Side-chain edits in a minibinder against a bacterial cis-CaaD-like tautomerase

The site on this bacterial tautomerase cis-CaaD-like domain-containing protein mixes hydrophobic and aromatic side chains with charged groups and backbone polar atoms. A binder must cover the nonpolar surface without stranding polar groups away from water. Every structure and effect on binding described here is a computational judgment, drawn from how a prediction model rates the interface, and none is measured.

Target sequence: MPLWKVYHPTNAFSAEDKQELAEKITNAYAGIPIPKFYAVVIFEELVKGNCFVGGVRNDKFIRFRVDHIARTLPGPILREWWMRTLEEVIAPFIKERGFDWEISIDETPCDLWTLQGEIPPPFESMAEKRWVEENKASPYTYQEKLPAGHFLLTPGVTG

Starting binder, 63 residues: HNSGMTEKERREKLYFELMRRAILLNDLADLLKESGDDSPAAKKEMRDIMEKIERIERQLKKL

A model of the two together, with the target as the first chain:
């Protein structure tokens, strides 16, 4: 679900910084929840002289590119809140260290996404609950695309 | 149950619940379209989720 690419200059982050930031990013999604393995964080180190902002070399600039696969935030209330939430997550590593930074999120379709060869199941489905509990992808049946006890799973009940 | 929660924590819980209901609404709509279900039960489930979203939005505006 979230892919985070963190473009940063050489020596911006220690190994401990990367571990801590990756954990905090993953934990930011815990209130949904999603399986933890959906959160992928990649650090891309830039040699000095390879980052320009406004046409000017900037070796103290951090760029976060985030893909939210298959999950869109409807309307401005959630979108504004989420961006503020993520700003709080990154601030100890960015703002409080004197870096300039920018973060953006691209939202992409759900039907062009697989994990370990599986199509990720619908939200709150029986299959998704298993993936959350096991923290891994596994095969699932069509019926498992629904919550347990859903009316579509009961023969003769179509409403 | 809200024992000991800050105003920030209460807002966070409402925002996450709003997010969950919105994701569920979209996924359910897709499943109903895929199955072709246009029954009263399907429409009621969609309506119930939308009403919950509206309630949460009103609660967030009060905070």

All edits are in the binder, which meets the target mainly through two helices. Each mutant is compared with the parent sequence, meaning the best design so far.

1. The first mutant has tyrosine in place of Phe16 and glycine in place of Ser35. On the first helix, Phe16 rests against target Gly31, Ile32, Trp81 and Trp82, while Ser35 grazes target Tyr142. The pair is predicted to be neutral and is not kept. Tyr16 retains the packing and adds a hydrogen bond to the backbone of target Ala28, and Gly35 remains peripheral. The new bond may only repay the cost of taking a hydroxyl out of water.

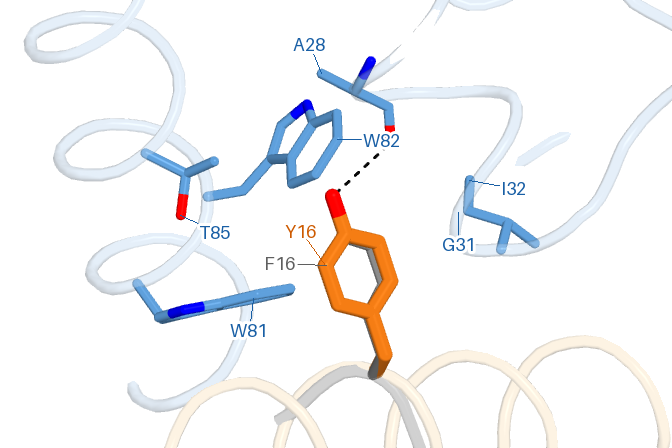
Tyrosine in place of Phe16 near target Ala28, Ile32, Trp81 and Trp82, with the old side chain gray, the new one orange and target residues blue. Each close-up shows one of several predicted models, with close polar atoms joined by dashes; the text goes by what most predictions agree on, which may be fewer bonds.

2. Valine goes in place of Leu31, which contacts target Lys145 and Leu146, and arginine in place of second-helix Glu45, which hydrogen-bonds to target His150 and lies against Phe151. The predicted effect is negligible, so the parent sequence stands. Val31 meets target Pro122 instead, and Arg45 hydrogen-bonds to the backbone of target Phe151. Both positions seem to trade old contacts for comparable ones.

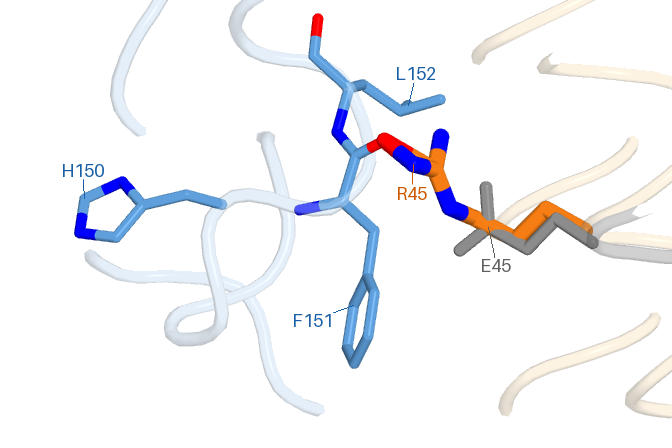
Arginine in place of Glu45, with target His150, Phe151 and Leu152.

3. This mutant carries arginine in place of Lys8, the salt-bridge partner of target Glu88. The edit is predicted to be harmless but no help, and is set aside. Arg8 forms the same bridge, suggesting that either positive side chain serves.

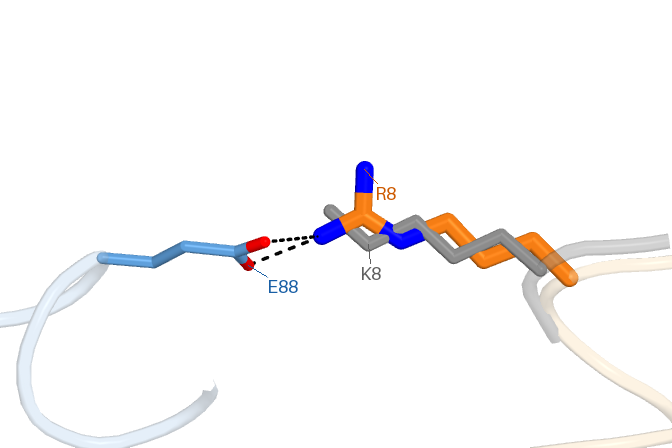
Arginine in place of Lys8, with target Glu88.

4. The edits are histidine in place of Arg21, which forms a salt bridge with target Glu124, and phenylalanine in place of Glu45, the partner of target His150. The mutant is inferior by the score. His21 has no stable contact, and Phe45 touches His150 without a hydrogen bond. Binder Arg20 takes over Glu124 but releases the backbone of target Gly31. Lost polar pairing is a likely cause, although the edits cannot be separated.

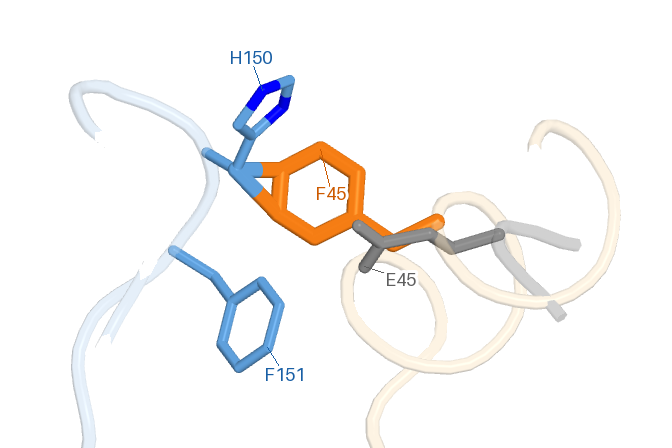
Phenylalanine in place of Glu45, with target His150 and Phe151.

5. Tyrosine in place of Phe16, beside target Trp81 and Trp82, now accompanies glycine in place of Ala42, which sits against target Phe151. The combination is predicted to be beneficial and becomes the parent sequence. Tyr16 again bonds to the backbone of target Ala28. Gly42 hardly reaches Phe151, which now contacts Asp37 in the binder's loop. Removing the methyl group may let that ring settle differently, but neither edit is tested alone, and Tyr16 brings no net gain in mutant 1.

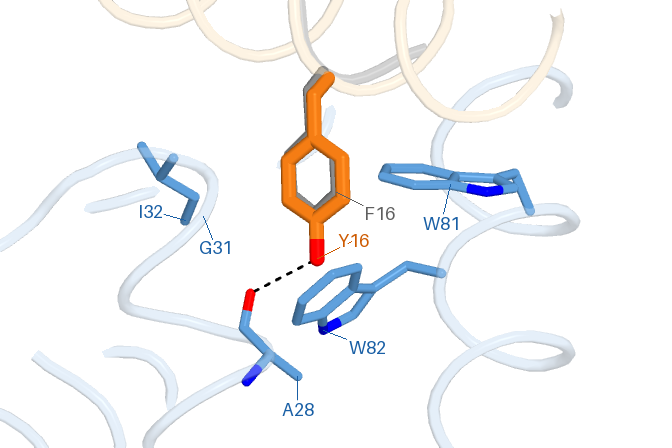
Tyrosine in place of Phe16, with target Ala28, Gly31, Ile32, Trp81 and Trp82.

6. Glutamate is put in place of Tyr15, which covers target Ile77 and Trp81, and threonine in place of Glu45, which bonds to target His150. This mutant ranks lower. Glu15 gains a hydrogen bond to target Trp81 and a salt bridge to Arg84 but leaves Ile77, while Thr45 loses His150. The new polar contacts apparently fail to offset the combined losses.

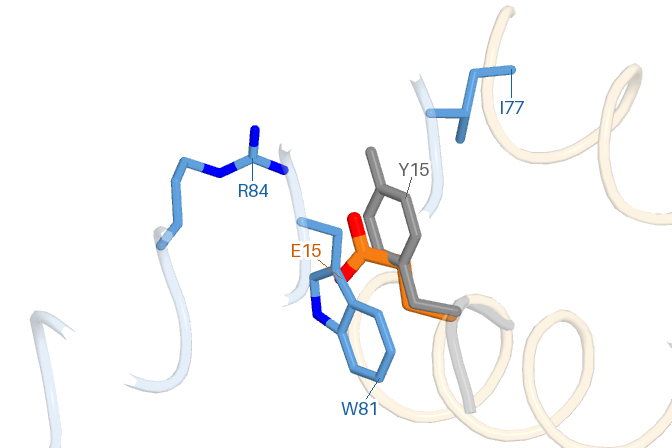
Glutamate in place of Tyr15, with target Ile77, Trp81 and Arg84.

7. The single edit is tryptophan in place of Asp37, the loop residue touching target Phe151. It is predicted to be strongly deleterious. Trp37 reaches both Phe151 and Leu152 of the target, yet distant binder Arg20 abandons its backbone hydrogen bonds to target Gly31 and Ile32 for Glu124. The bulky ring may disturb how the whole binder sits.

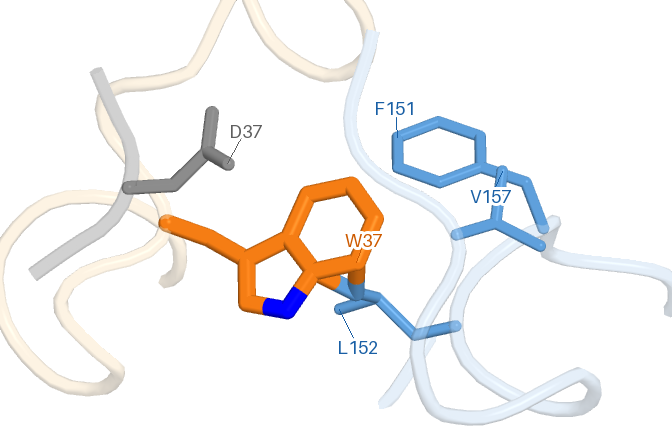
Tryptophan in place of Asp37, with target Phe151, Leu152 and Val157.

8. Alanine in place of Met19 is paired with tryptophan in place of Leu31. Met19 nestles among target Ile32, Leu73, Trp81 and Trp82, and Leu31 now lies against target Pro122 and Lys145. The predicted effect is negative. Ala19 scarcely reaches the target. Trp31 finds target Tyr142, Leu146 and Leu152, but the salt bridges from binder Asp27 to target Arg71 and binder Glu34 to target Lys145 disappear. A hydrophobic cavity, crowding, or both could be responsible.

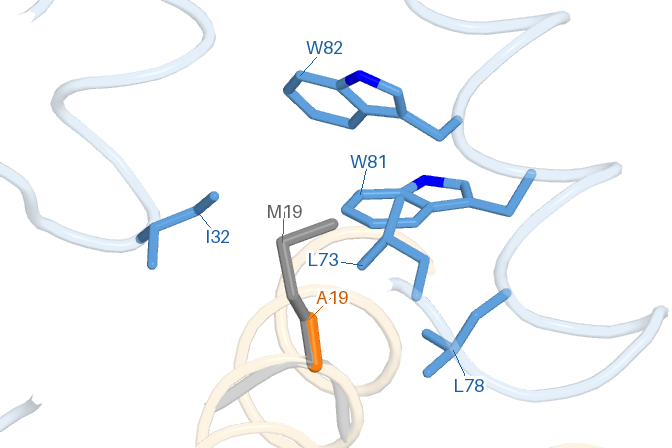
Alanine in place of Met19, with target Ile32, Leu73, Leu78, Trp81 and Trp82.

9. Here valine stands in place of Ala41, a second-helix neighbor of target Phe151. The edit is predicted to be harmful. Val41 still touches that ring, but binder Asp37 loses it, and binder Leu31 and Glu57 part from target Lys145 and Ile77, respectively. Valine branches close to the backbone and suits helices poorly, which may matter more than its size.

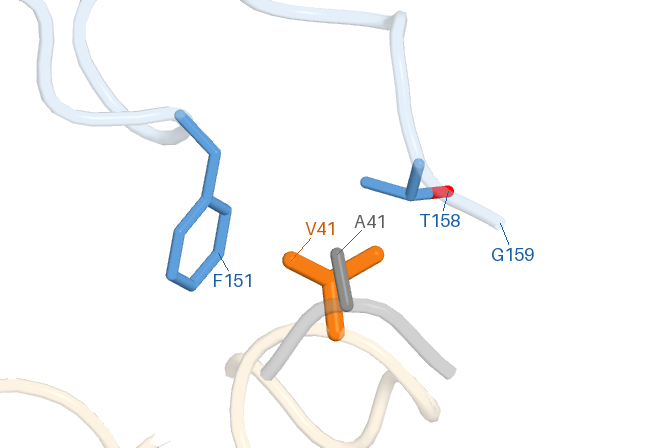
Valine in place of Ala41, with target Phe151, Thr158 and Gly159.

10. This mutant has leucine in place of Tyr15, which spans target Ile77 and Trp81, and alanine in place of Leu31, which meets target Pro122 and Lys145. It ranks far lower. Leu15 keeps only Trp81, Ala31 has no lasting contact, and binder Arg20 again leaves the target backbone for Glu124. Trimming two separated contacts may loosen the first helix.

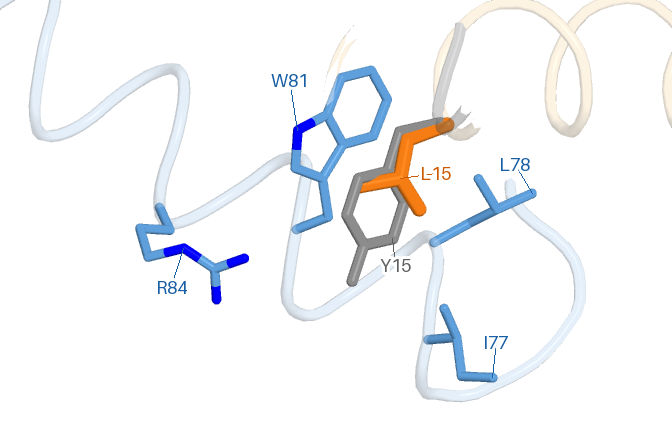
Leucine in place of Tyr15, with target Ile77, Leu78, Trp81 and Arg84.

11. Phenylalanine is placed in the first helix in place of Ile23, which contacts target Arg71 and Phe123. The mutant is superior by the score and becomes the parent sequence. Phe23 keeps both partners and also reaches target Ile32 and Leu73. The ring probably fills hydrophobic space that isoleucine leaves open, next to the patch held by binder Met19.

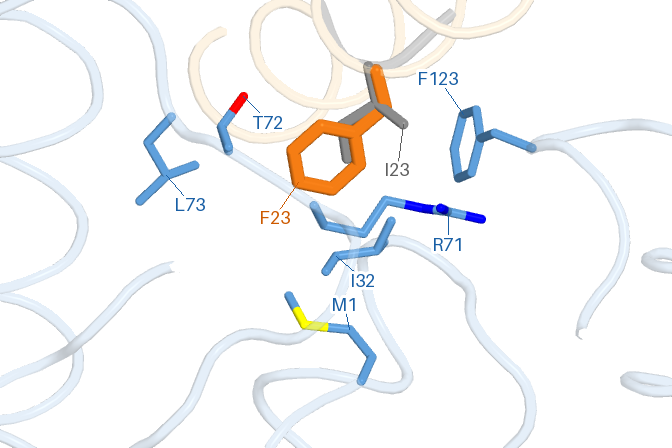
Phenylalanine in place of Ile23, with target Ile32, Arg71, Leu73 and Phe123.

12. Tyrosine goes in place of Glu12, which only brushes target Trp81, and tryptophan in place of Leu18, which contacts target Leu78. Together they are predicted to be neutral and are not retained. Tyr12 lies against Trp81 and Trp18 adds target Ile77, but binder Tyr15 loses Ile77 and binder Arg20 trades target Ile32 for Glu124. The rings seem to redistribute contact more than add to it.

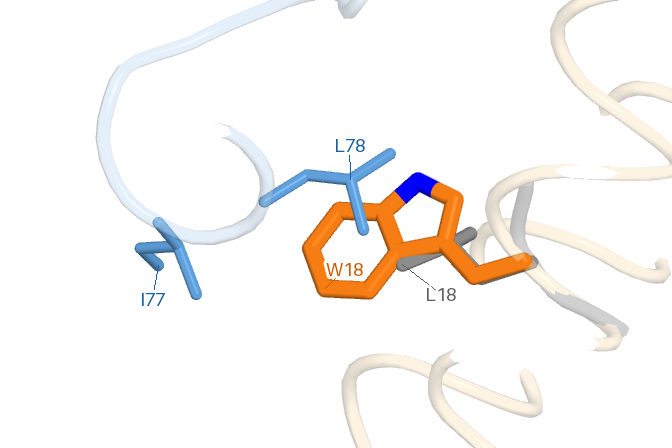
Tryptophan in place of Leu18, with target Ile77 and Leu78.

13. The edit is lysine in place of Ala22, which sits against target Pro74. Its predicted effect is negative. Lys22 hydrogen-bonds to the Pro74 backbone and reaches target Leu78, while binder Glu57 loses target Ile77. These contacts do not clearly explain the result, though a charge may be costly to hold against this nonpolar surface.

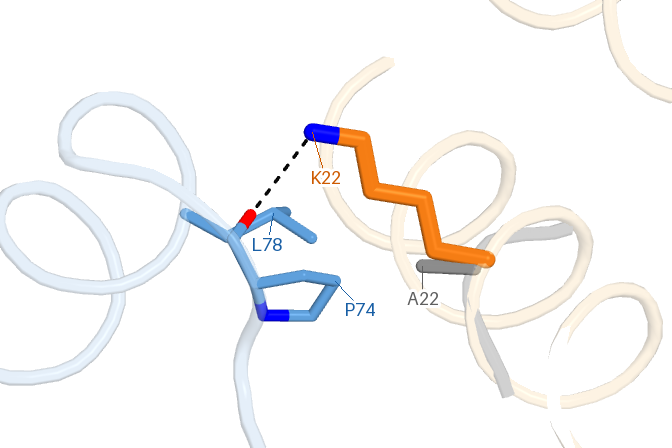
Lysine in place of Ala22, with target Pro74 and Leu78.

14. Aspartate is introduced in place of Glu12, at the fringe of target Trp81. By the score, the mutant is level with the parent sequence, which stays. Asp12 hydrogen-bonds to Trp81, but such an edge bond probably competes with water and adds little.

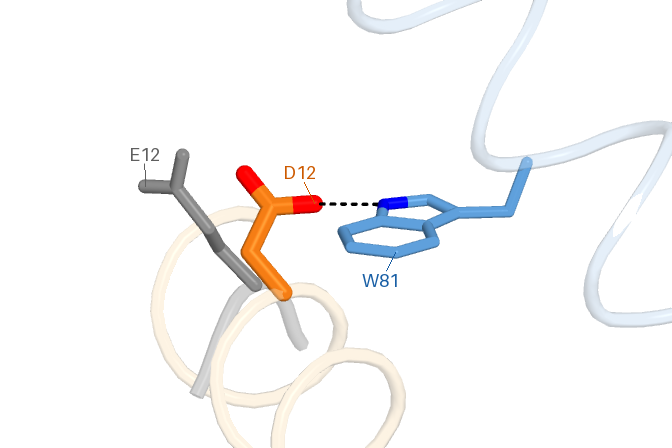
Aspartate in place of Glu12, with target Trp81.

15. Methionine in place of Arg21, the partner of target Glu124, comes with alanine in place of Leu60, which grazes target Ile77. The mutant is far inferior by the score. The binder shifts on the target, bringing Met21 to target Leu152 and Ala60 to target Ile77 and Leu78. Binder Arg20 takes up Glu124 and loses its backbone bond to target Ile32. Removing the original salt bridge, or support between the binder's helices, could underlie the shift.

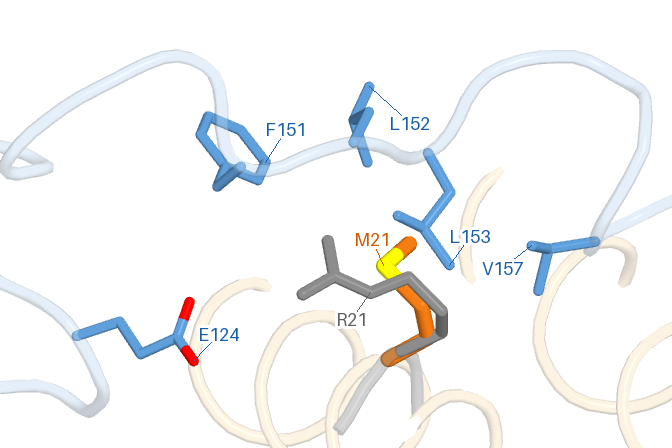
Methionine in place of Arg21, with target Glu124, Phe151 and Leu152.

16. Leucine in place of Tyr15, on target Ile77 and Trp81, is combined with glutamate in place of Ala41, beside target Phe151. The predicted effect is essentially nil, and neither edit is kept. Leu15 holds only Trp81, Glu41 still meets Phe151, and the bridge from binder Lys8 to target Glu88 is lost. This tolerance points toward Ala31 as the main liability in mutant 10, although the parent sequences differ. It also suggests that size alone does not explain mutant 9.

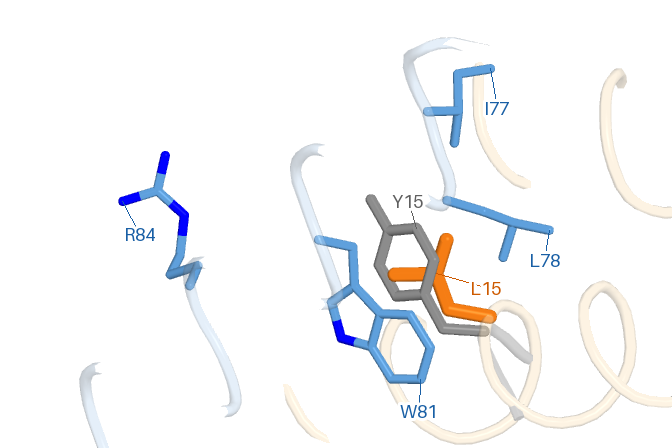
Leucine in place of Tyr15, with target Ile77, Leu78, Trp81 and Arg84.

The best design is mutant 11, with tyrosine in place of Phe16, phenylalanine in place of Ile23 and glycine in place of Ala42. It ranks far higher than the starting binder, and its interface is predicted with confidence.

Final binder: HNSGMTEKERREKLYYELMRRAFLLNDLADLLKESGDDSPAGKKEMRDIMEKIERIERQLKKL

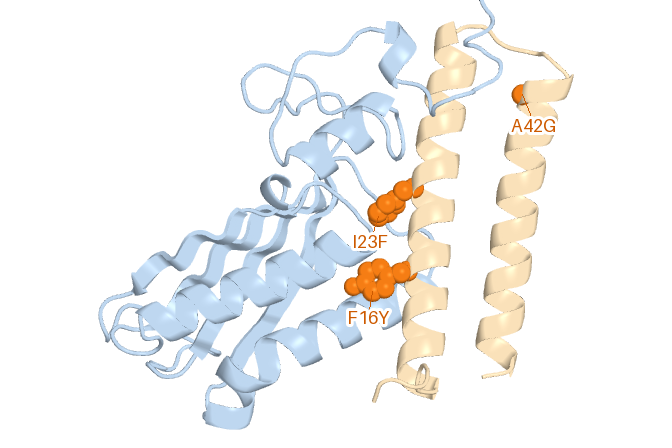
The final complex, with the target pale blue, the binder pale orange and side chains that differ from the start as orange spheres.

The predictions favor a first helix that fills the surface formed by target Ile32, Leu73, Trp81, Trp82 and Phe123, using an aromatic residue at binder position 16, a long nonpolar one at 19 and phenylalanine at 23. Only the last is supported by a beneficial single edit. Binder positions 15 and 31 appear to suit hydrophobic side chains, with leucine or valine at 31, and position 22 prefers alanine to lysine.

Around this core, the favored design pairs binder Arg20 with the backbone of target Gly31 and Ile32. It also matches binder Arg21, Asp27 and Glu34 to target Glu124, Arg71 and Lys145, respectively, and offers a hydrogen-bonding side chain at binder position 45. Near target Phe151, it uses the compact binder residues Asp37, Ala41 and Gly42. The predictions discourage tryptophan at 37 and valine at 41 and, less certainly because the edits are paired, removing Arg21 or shrinking Met19 or Leu31 to alanine. Above all, they give little reward for a new contact that displaces existing ones.